The target is the outer membrane lipoprotein Blc from Bacteroidota.

Target sequence: MDTKKLLIGGGLLLGAAALAYRQLKTIPSGVKAVRPFDVSKFLGEWYEAARFDYLFEKHVDYATAEYSLNDDGSIKVVNRGYNYKKKKQVEAVGRAVFAGDEDEARLKVSFWGPFYSGYNVIAIDDKYKYALVCGRNRHYLWILSRDKNMPDDIAKSYMEKAEQLGFDTSKLIWTTYN

Starting binder sequence: MTKDEVESEIFTLKQGMNIVYDIFRDLIIYAENKGDPKLLKSVLDQLAAVSKIMFDRLDELEGML

Here is the predicted structure of the unmutated complex.
């Protein structure tokens, strides 16, 4: 990405109204992010046990996410996966910031330009091993695990919570690890 | 840039395209709920401009493969 073209065409030229609108809508109505949340326990690598498939991420398997702190206190996001159609490993680097208080797991993430999407931890266990994550609306849902094999009872519990919150869990695509 | 680096940049750009698409979906709901047409037009104009930049970058990256 040409940084000069991004700055000219990006948020500095697009006006405050578009940025304000995007910042005000980061979580679906009626959904609450986990609180209290300790981001330091959330850092490190997560396997993507399941996700909703969406328009621009088809053909990617074995997805992982890695979270670390940047020097400015924002969160570095590294999403990796295997594009099985192109037979190549791929990586996307993004940046996350809290949308509100730092003890609430309601964040916004950007991978390109001035646009952010919602990233909300809506269920997590006491040891930060399994997480249910949603986007800014009910079209985005992820189940994350520190382990390649997620316990069935926890997976069922997270699917039940997602259904109660209005997500269609039949759309989840599950990763099988060998 | 290696071919592997080009593919990862395309993947990054696609993550951005997913975000842009998500904003369009919210704008449809905003319009259906009789939202402010001046704000709607302003955001749509910005998204159109950014979408052109994203397509130009995608074309550039594909030329490197």
């Amino acid at each position: 990405m040409d940084t000069k073209k991004l700055l000219i065409g990006g948020g500095l030229l697009l006006g405050a109204a578009a940025l304000a609108y995007r910042q005000l809508k980061t979580i679906p109505s009626g959904v609450k992010a986990v609180r209290p949340f300790d981001v330091s326990k959330f850092l490190g690598e997560w396997y993507e046990a399941a996700r909703f498939d969406y328009l621009f991420e088809k053909h990617v398997d074995y997805a992982t996410a890695e979270y670390s702190l940047n020097d400015d206190g924002s969160i570095k996001v590294v999403n990796r996966g295997y594009n099985y159609k192109k037979k190549k490993q791929v990586e996307a680097v993004g940046r996350a910031v809290f949308a509100g208080d730092e003890d609430e797991a309601r964040l916004k993430v950007s991978f390109w330009g001035p646009f952010y999407s919602g990233y909300n931890v809506i269920a997590i266990d006491d040891k930060y091993k399994y997480a249910l994550v949603c986007g800014r609306n009910r079209h985005y849902l992820w189940i994350l695990s520190r382990d390649k094999n997620m316990p069935d009872d926890i997976a069922k519990s997270y699917m039940e919570k997602a259904e109660q919150l209005g997500f269609d869990t039949s759309k989840l695509i599950w990763t099988t690890y060998n | 840039m290696t071919k592997d680096e080009v593919e990862s940049e395309i993947f990054t750009l696609k993550q951005g395209m997913n975000i842009v698409y998500d904003i369009f979906r919210d704008l449809i709901i905003y319009a259906e709920n009789k939202g402010d047409p001046k704000l709607l037009k302003s955001v749509l104009d910005q998204l159109a401009a950014v979408s052109k930049i994203m397509f130009d970058r995608l074309d550039e990256l594909e030329g490197m493969l």

Nothing was tested at the bench: all structures and effects on binding described here were predicted by a model.

## Candidate 1: position 8

Mutating Ser8 to Asn in the binder's first helix gave a candidate that ranked higher than the starting design. Both side chains lay against Glu91, on a target strand, and hydrogen-bonded to its backbone, so the contacts did not explain the gain. The candidate became the reference, the best design so far and the basis for further mutations.

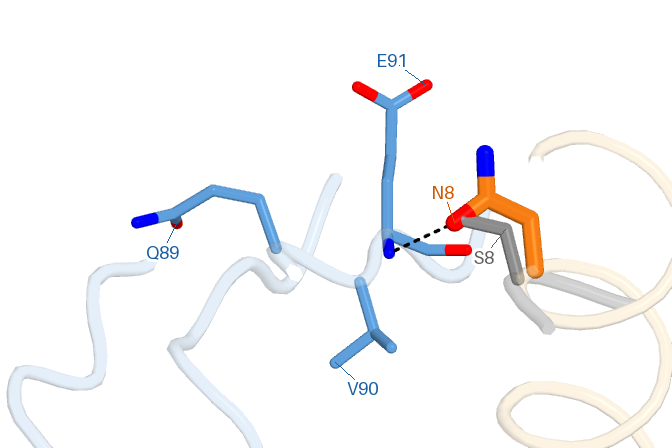
Ser8 to Asn beside target Gln89, Val90 and Glu91, with the old side chain gray, the new one orange and target residues blue. Each close-up shows one of several predicted models, with close polar atoms joined by dashes; the text follows the consensus of the predictions, so the two can differ.

## Candidate 2: positions 17 and 26

Together, Met17 to Phe and Asp26 to Gly were predicted to be harmless but no improvement, and the reference stayed. Phe17 rested on target Phe56, as methionine had. Gly26 gave up a salt bridge to target Arg136 and a hydrogen bond to Asn137. Either those bonds mattered little or other changes offset them, such as binder Tyr30 newly touching target Gln23.

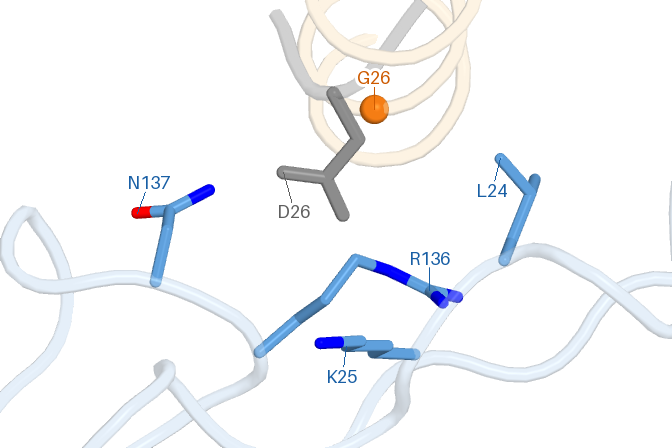
Asp26 to Gly near target Leu24, Lys25, Arg136 and Asn137.

## Candidate 3: positions 18 and 19

A candidate combining Asn18 to Met with Ile19 to Leu underperformed in silico and was dropped. In the reference, Asn18 hydrogen-bonded to the backbone of target loop residues Leu55 and Phe56, while Ile19 sat against Phe115, Tyr116 and Ser117. Methionine cannot reproduce that polar bonding, but neither new residue could be placed reliably, so the cause remained uncertain.

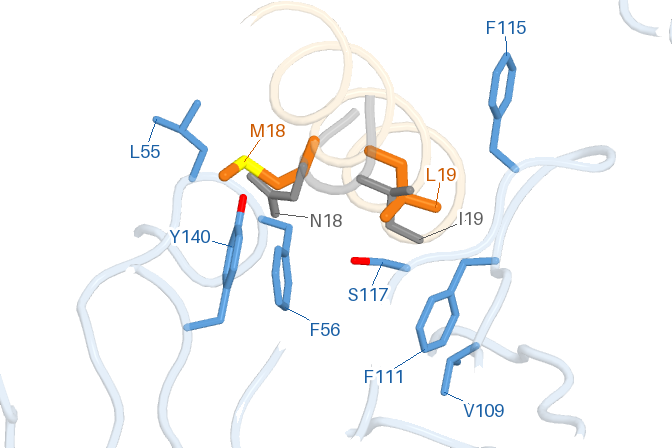
Asn18 to Met and Ile19 to Leu among target Leu55, Phe56, Phe115, Ser117 and Tyr140.

## Candidate 4: positions 50 and 53

Val50 to Thr and Ile53 to Glu, both in the binder's second helix, were jointly predicted to be helpful and entered the reference. Position 50 still touched target Trp112 and Phe115, and position 53 still touched Trp112. More polar side chains may suit a partly exposed edge of this aromatic patch, but the contacts gave no clear reason, and neither mutation could be credited alone.

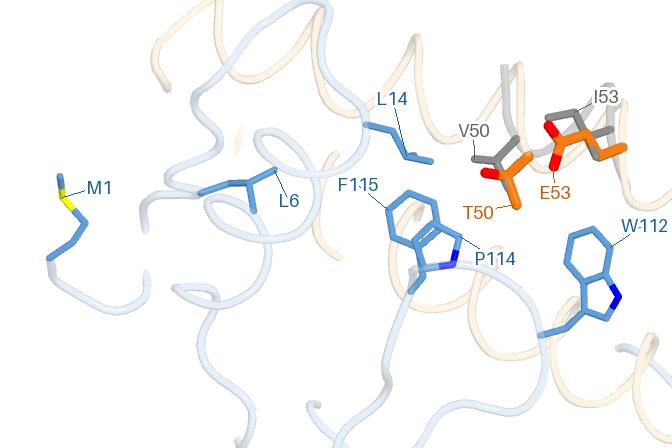
Val50 to Thr and Ile53 to Glu near target Trp112, Pro114 and Phe115.

## Candidate 5: positions 19 and 39

With Ile19 to Leu and Leu39 to Glu, the design ranked lower, and neither mutation was kept. Leu19 retained isoleucine's contacts with target Phe115, Tyr116 and Ser117. Glu39, in the second helix, met target Ala20, whereas leucine had lacked a consistent partner. Altered branching at 19 or a charge beside a nonpolar target helix could have been responsible.

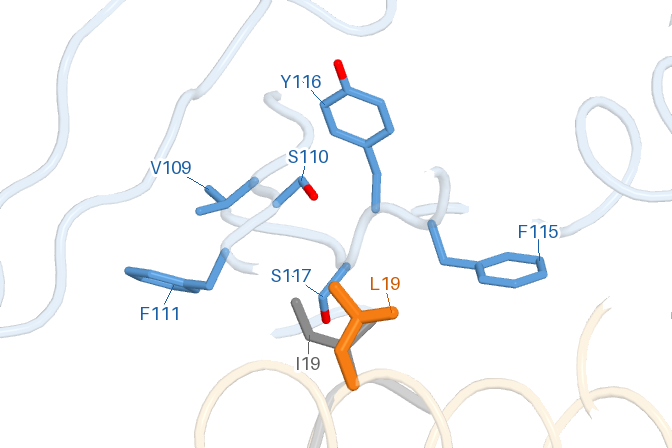
Ile19 to Leu beside target Phe111, Phe115, Tyr116 and Ser117.

## Candidate 6: positions 19 and 53

Pairing Ile19 to Phe with Glu53 to Gln was predicted to be harmful, so the reference stood. The larger ring at 19 left target Phe115 and Tyr116 for Val109, Ser110 and Phe111, suggesting a poor fit in isoleucine's place. Gln53 only grazed target Trp112, and binder Lys14 lost its salt bridge to target Glu57.

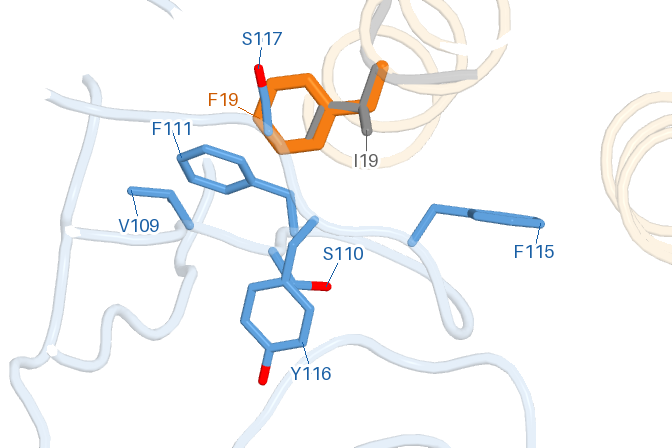
Ile19 to Phe among target Val109, Ser110, Phe111, Phe115, Tyr116 and Ser117.

## Candidate 7: positions 22 and 46

The candidate carrying Asp22 to Ile and Gln46 to Phe underperformed and was set aside. Ile22 stayed against target Arg136 and Tyr140 but could not make aspartate's hydrogen bonds to Ser117 and Asn137. Phe46 extended glutamine's contact with target Phe115 to Leu14, Ala17 and Pro114. The lost hydrogen bonds were a plausible cause, although neither mutation was tried alone.

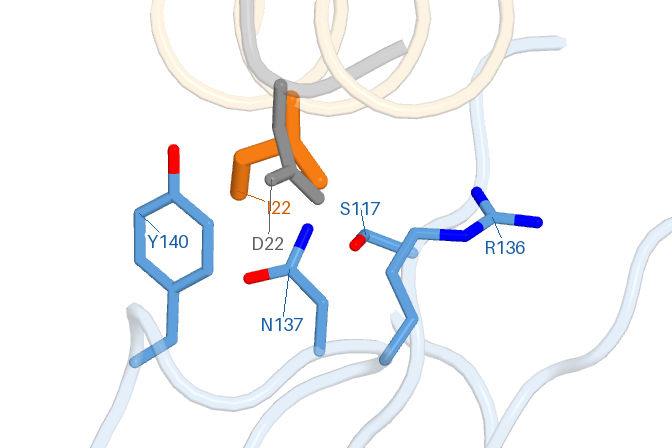
Asp22 to Ile beside target Ser117, Arg136, Asn137 and Tyr140.

## Candidate 8: position 53

On its own, Glu53 to Gln left the ranking about level and was not adopted. Glutamine lay against target Trp112 just as glutamate had, so the negative charge seemed dispensable. By inference, Phe19 was the likelier source of the decline in candidate 6.

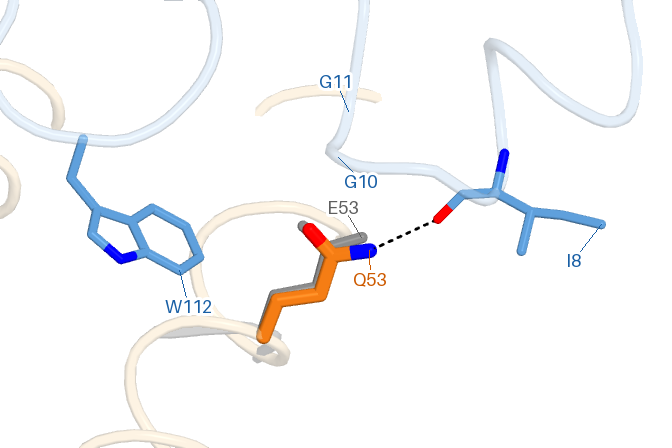
Glu53 to Gln near target Gly10, Gly11 and Trp112.

## Candidate 9: position 26

Asp26 to Tyr ranked lower than the reference and was discarded. Tyrosine touched target Leu24, Lys25 and Arg136 and hydrogen-bonded to the Lys25 backbone, but gave up the salt bridge to Arg136 and the bond to Asn137. Binder Asp22 also lost contact with Arg136. Since glycine had been tolerated here in candidate 2, albeit with a second mutation, the ring's bulk may have mattered more than the missing charge.

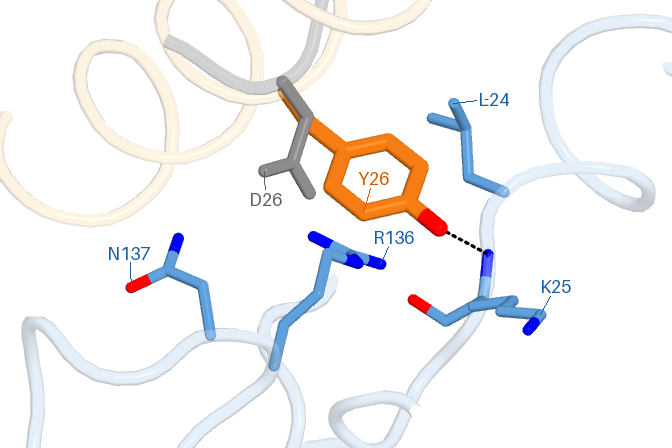
Asp26 to Tyr beside target Leu24, Lys25, Arg136 and Asn137.

## Candidate 10: position 14

Changing Lys14 to Tyr was predicted to be harmless, without displacing the reference. Lysine had formed a salt bridge with target Glu57 but also lay near the positively charged Lys86. Tyrosine kept only the contact with target Phe56. Removing an attraction and a repulsion together may have roughly balanced out.

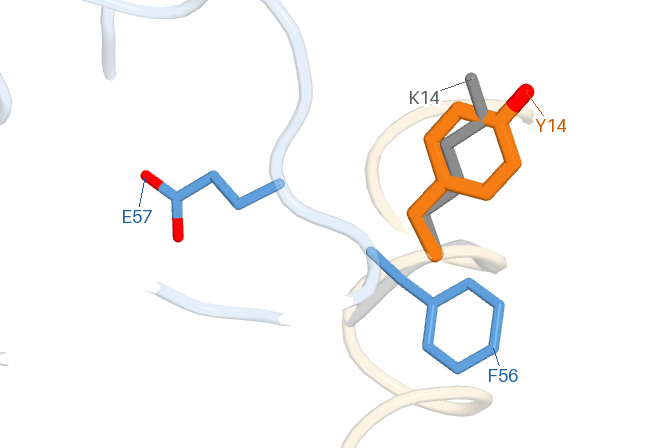
Lys14 to Tyr beside target Phe56 and Glu57.

## Candidate 11: position 18

Asn18 to Gln performed much like the reference in silico and was not retained. The longer amide kept the hydrogen bond to the backbone of target Leu55, lost the one to Phe56 and gained one to Tyr140. This looked like an even trade between polar partners.

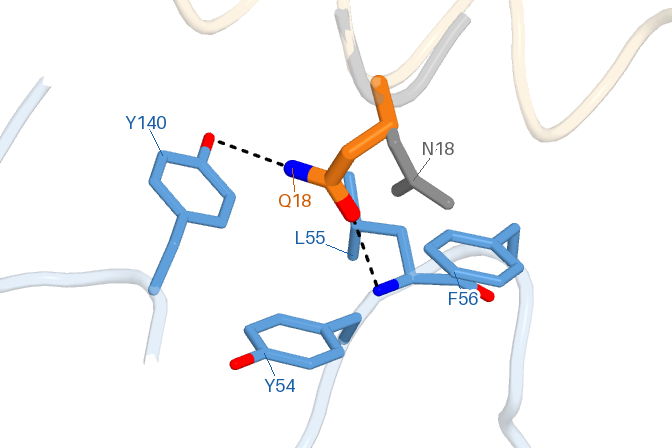
Asn18 to Gln among target Tyr54, Leu55, Phe56 and Tyr140.

## Candidate 12: positions 8 and 23

Asn8 to Gln together with Ile23 to Leu ranked far lower, leaving the reference in place. Gln8 hardly reached target Glu91 and lost the backbone hydrogen bond that both serine and asparagine had made. Leu23 kept isoleucine's contacts with target Tyr21 and Phe115. This pointed to excess length at position 8, though an effect of Leu23 could not be excluded.

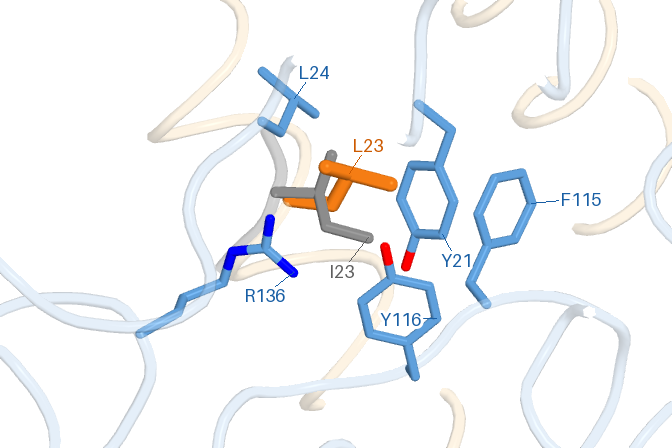
Ile23 to Leu near target Tyr21, Leu24, Phe115 and Tyr116.

## Candidate 13: position 39

Leu39 to Val made little difference to the ranking and was not carried forward. Neither side chain held a consistent contact with the target, which probably explained why a smaller hydrophobic residue served equally well.

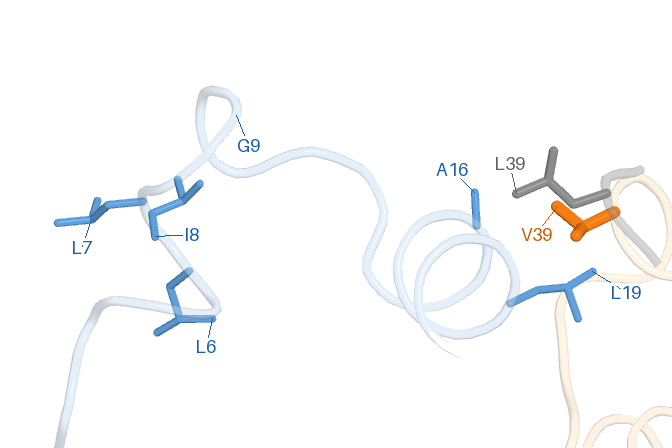
Leu39 to Val, with target Leu6, Leu7, Ala16 and Leu19.

## Candidate 14: position 46

The mutation Gln46 to Glu was predicted to be neutral, and the reference was unchanged. Both residues leaned against target Phe115. They are nearly identical in shape, and the added charge found no partner.

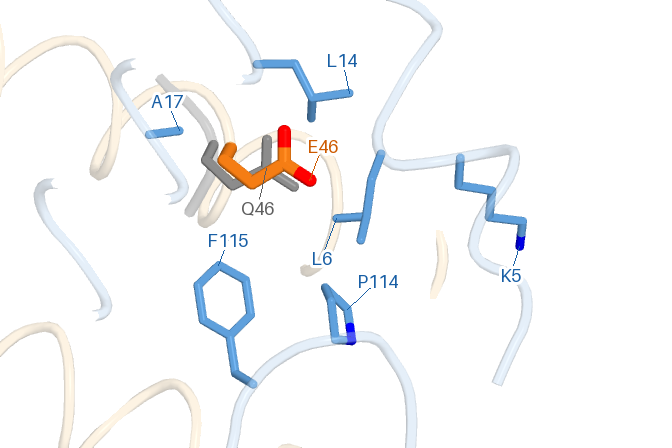
Gln46 to Glu near target Leu14, Ala17, Pro114 and Phe115.

## Candidate 15: position 18

Asn18 to Asp outperformed the reference by a wide margin in silico and replaced it. Aspartate kept the hydrogen bonds to the backbone of target Leu55 and Phe56, and added bonds to the Glu57 backbone and to Tyr140. Binder Gln15 also gained a bond to target Asn79, though it had done so in candidate 11 without benefit. A short carboxylate is well suited to accepting hydrogen bonds from successive backbone NH groups, which may explain its advantage over either amide.

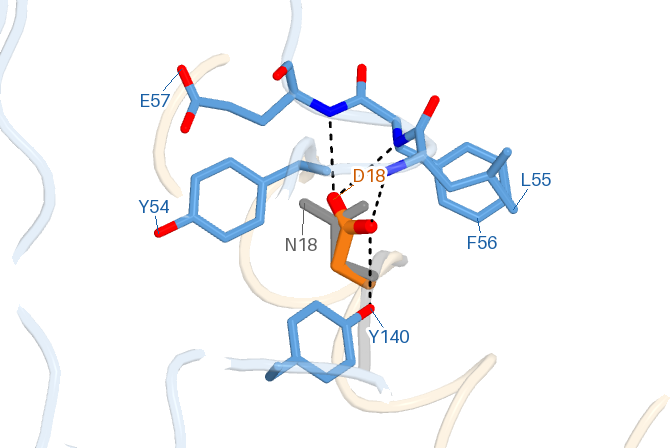
Asn18 to Asp among target Tyr54, Leu55, Phe56, Glu57 and Tyr140.

## The final design and the target's preferences

Candidate 15 was the best overall. It carried Ser8 to Asn, Asn18 to Asp, Val50 to Thr and Ile53 to Glu, ranked far higher than the start, and had a confidently predicted interface.

Final binder sequence: MTKDEVENEIFTLKQGMDIVYDIFRDLIIYAENKGDPKLLKSVLDQLAATSKEMFDRLDELEGML

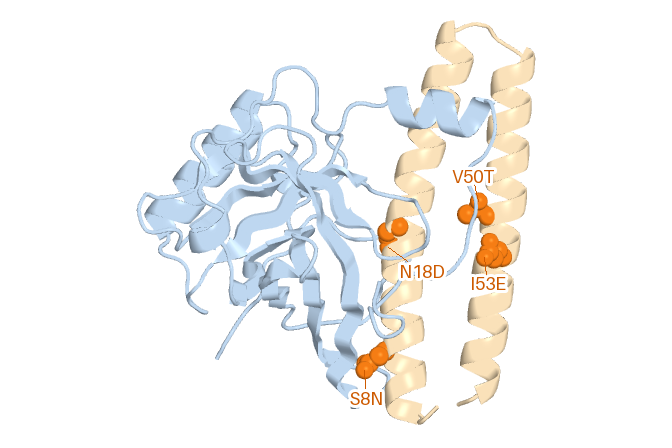
The whole final complex, with the target pale blue, the binder pale orange and side chains that differ from the start as orange spheres.

The predictions favored short polar side chains along the binder's first helix: above all Asp18 at the target's Leu55 to Glu57 loop, along with Asn8 at the Glu91 backbone and probably Asp22 at Ser117 and Asn137.

Hydrophobic contacts completed the modelled interface. Binder Phe11, never varied, lay against target Val60, Val90 and Ala92, while binder Ile19 and Ile23 met target Phe115. Every candidate replacing either isoleucine ranked lower, though always with a second mutation present. On the second helix, the predictions favored Thr50 paired with Glu53 beside target Trp112, and tolerated Tyr14, Val39, Glu46 and Gln53 as single changes elsewhere or at that edge of the binder.

They argued against a bulky ring at binder position 26 and, less directly, against one at 19, a longer side chain at 8, and nonpolar residues at 18 or 22.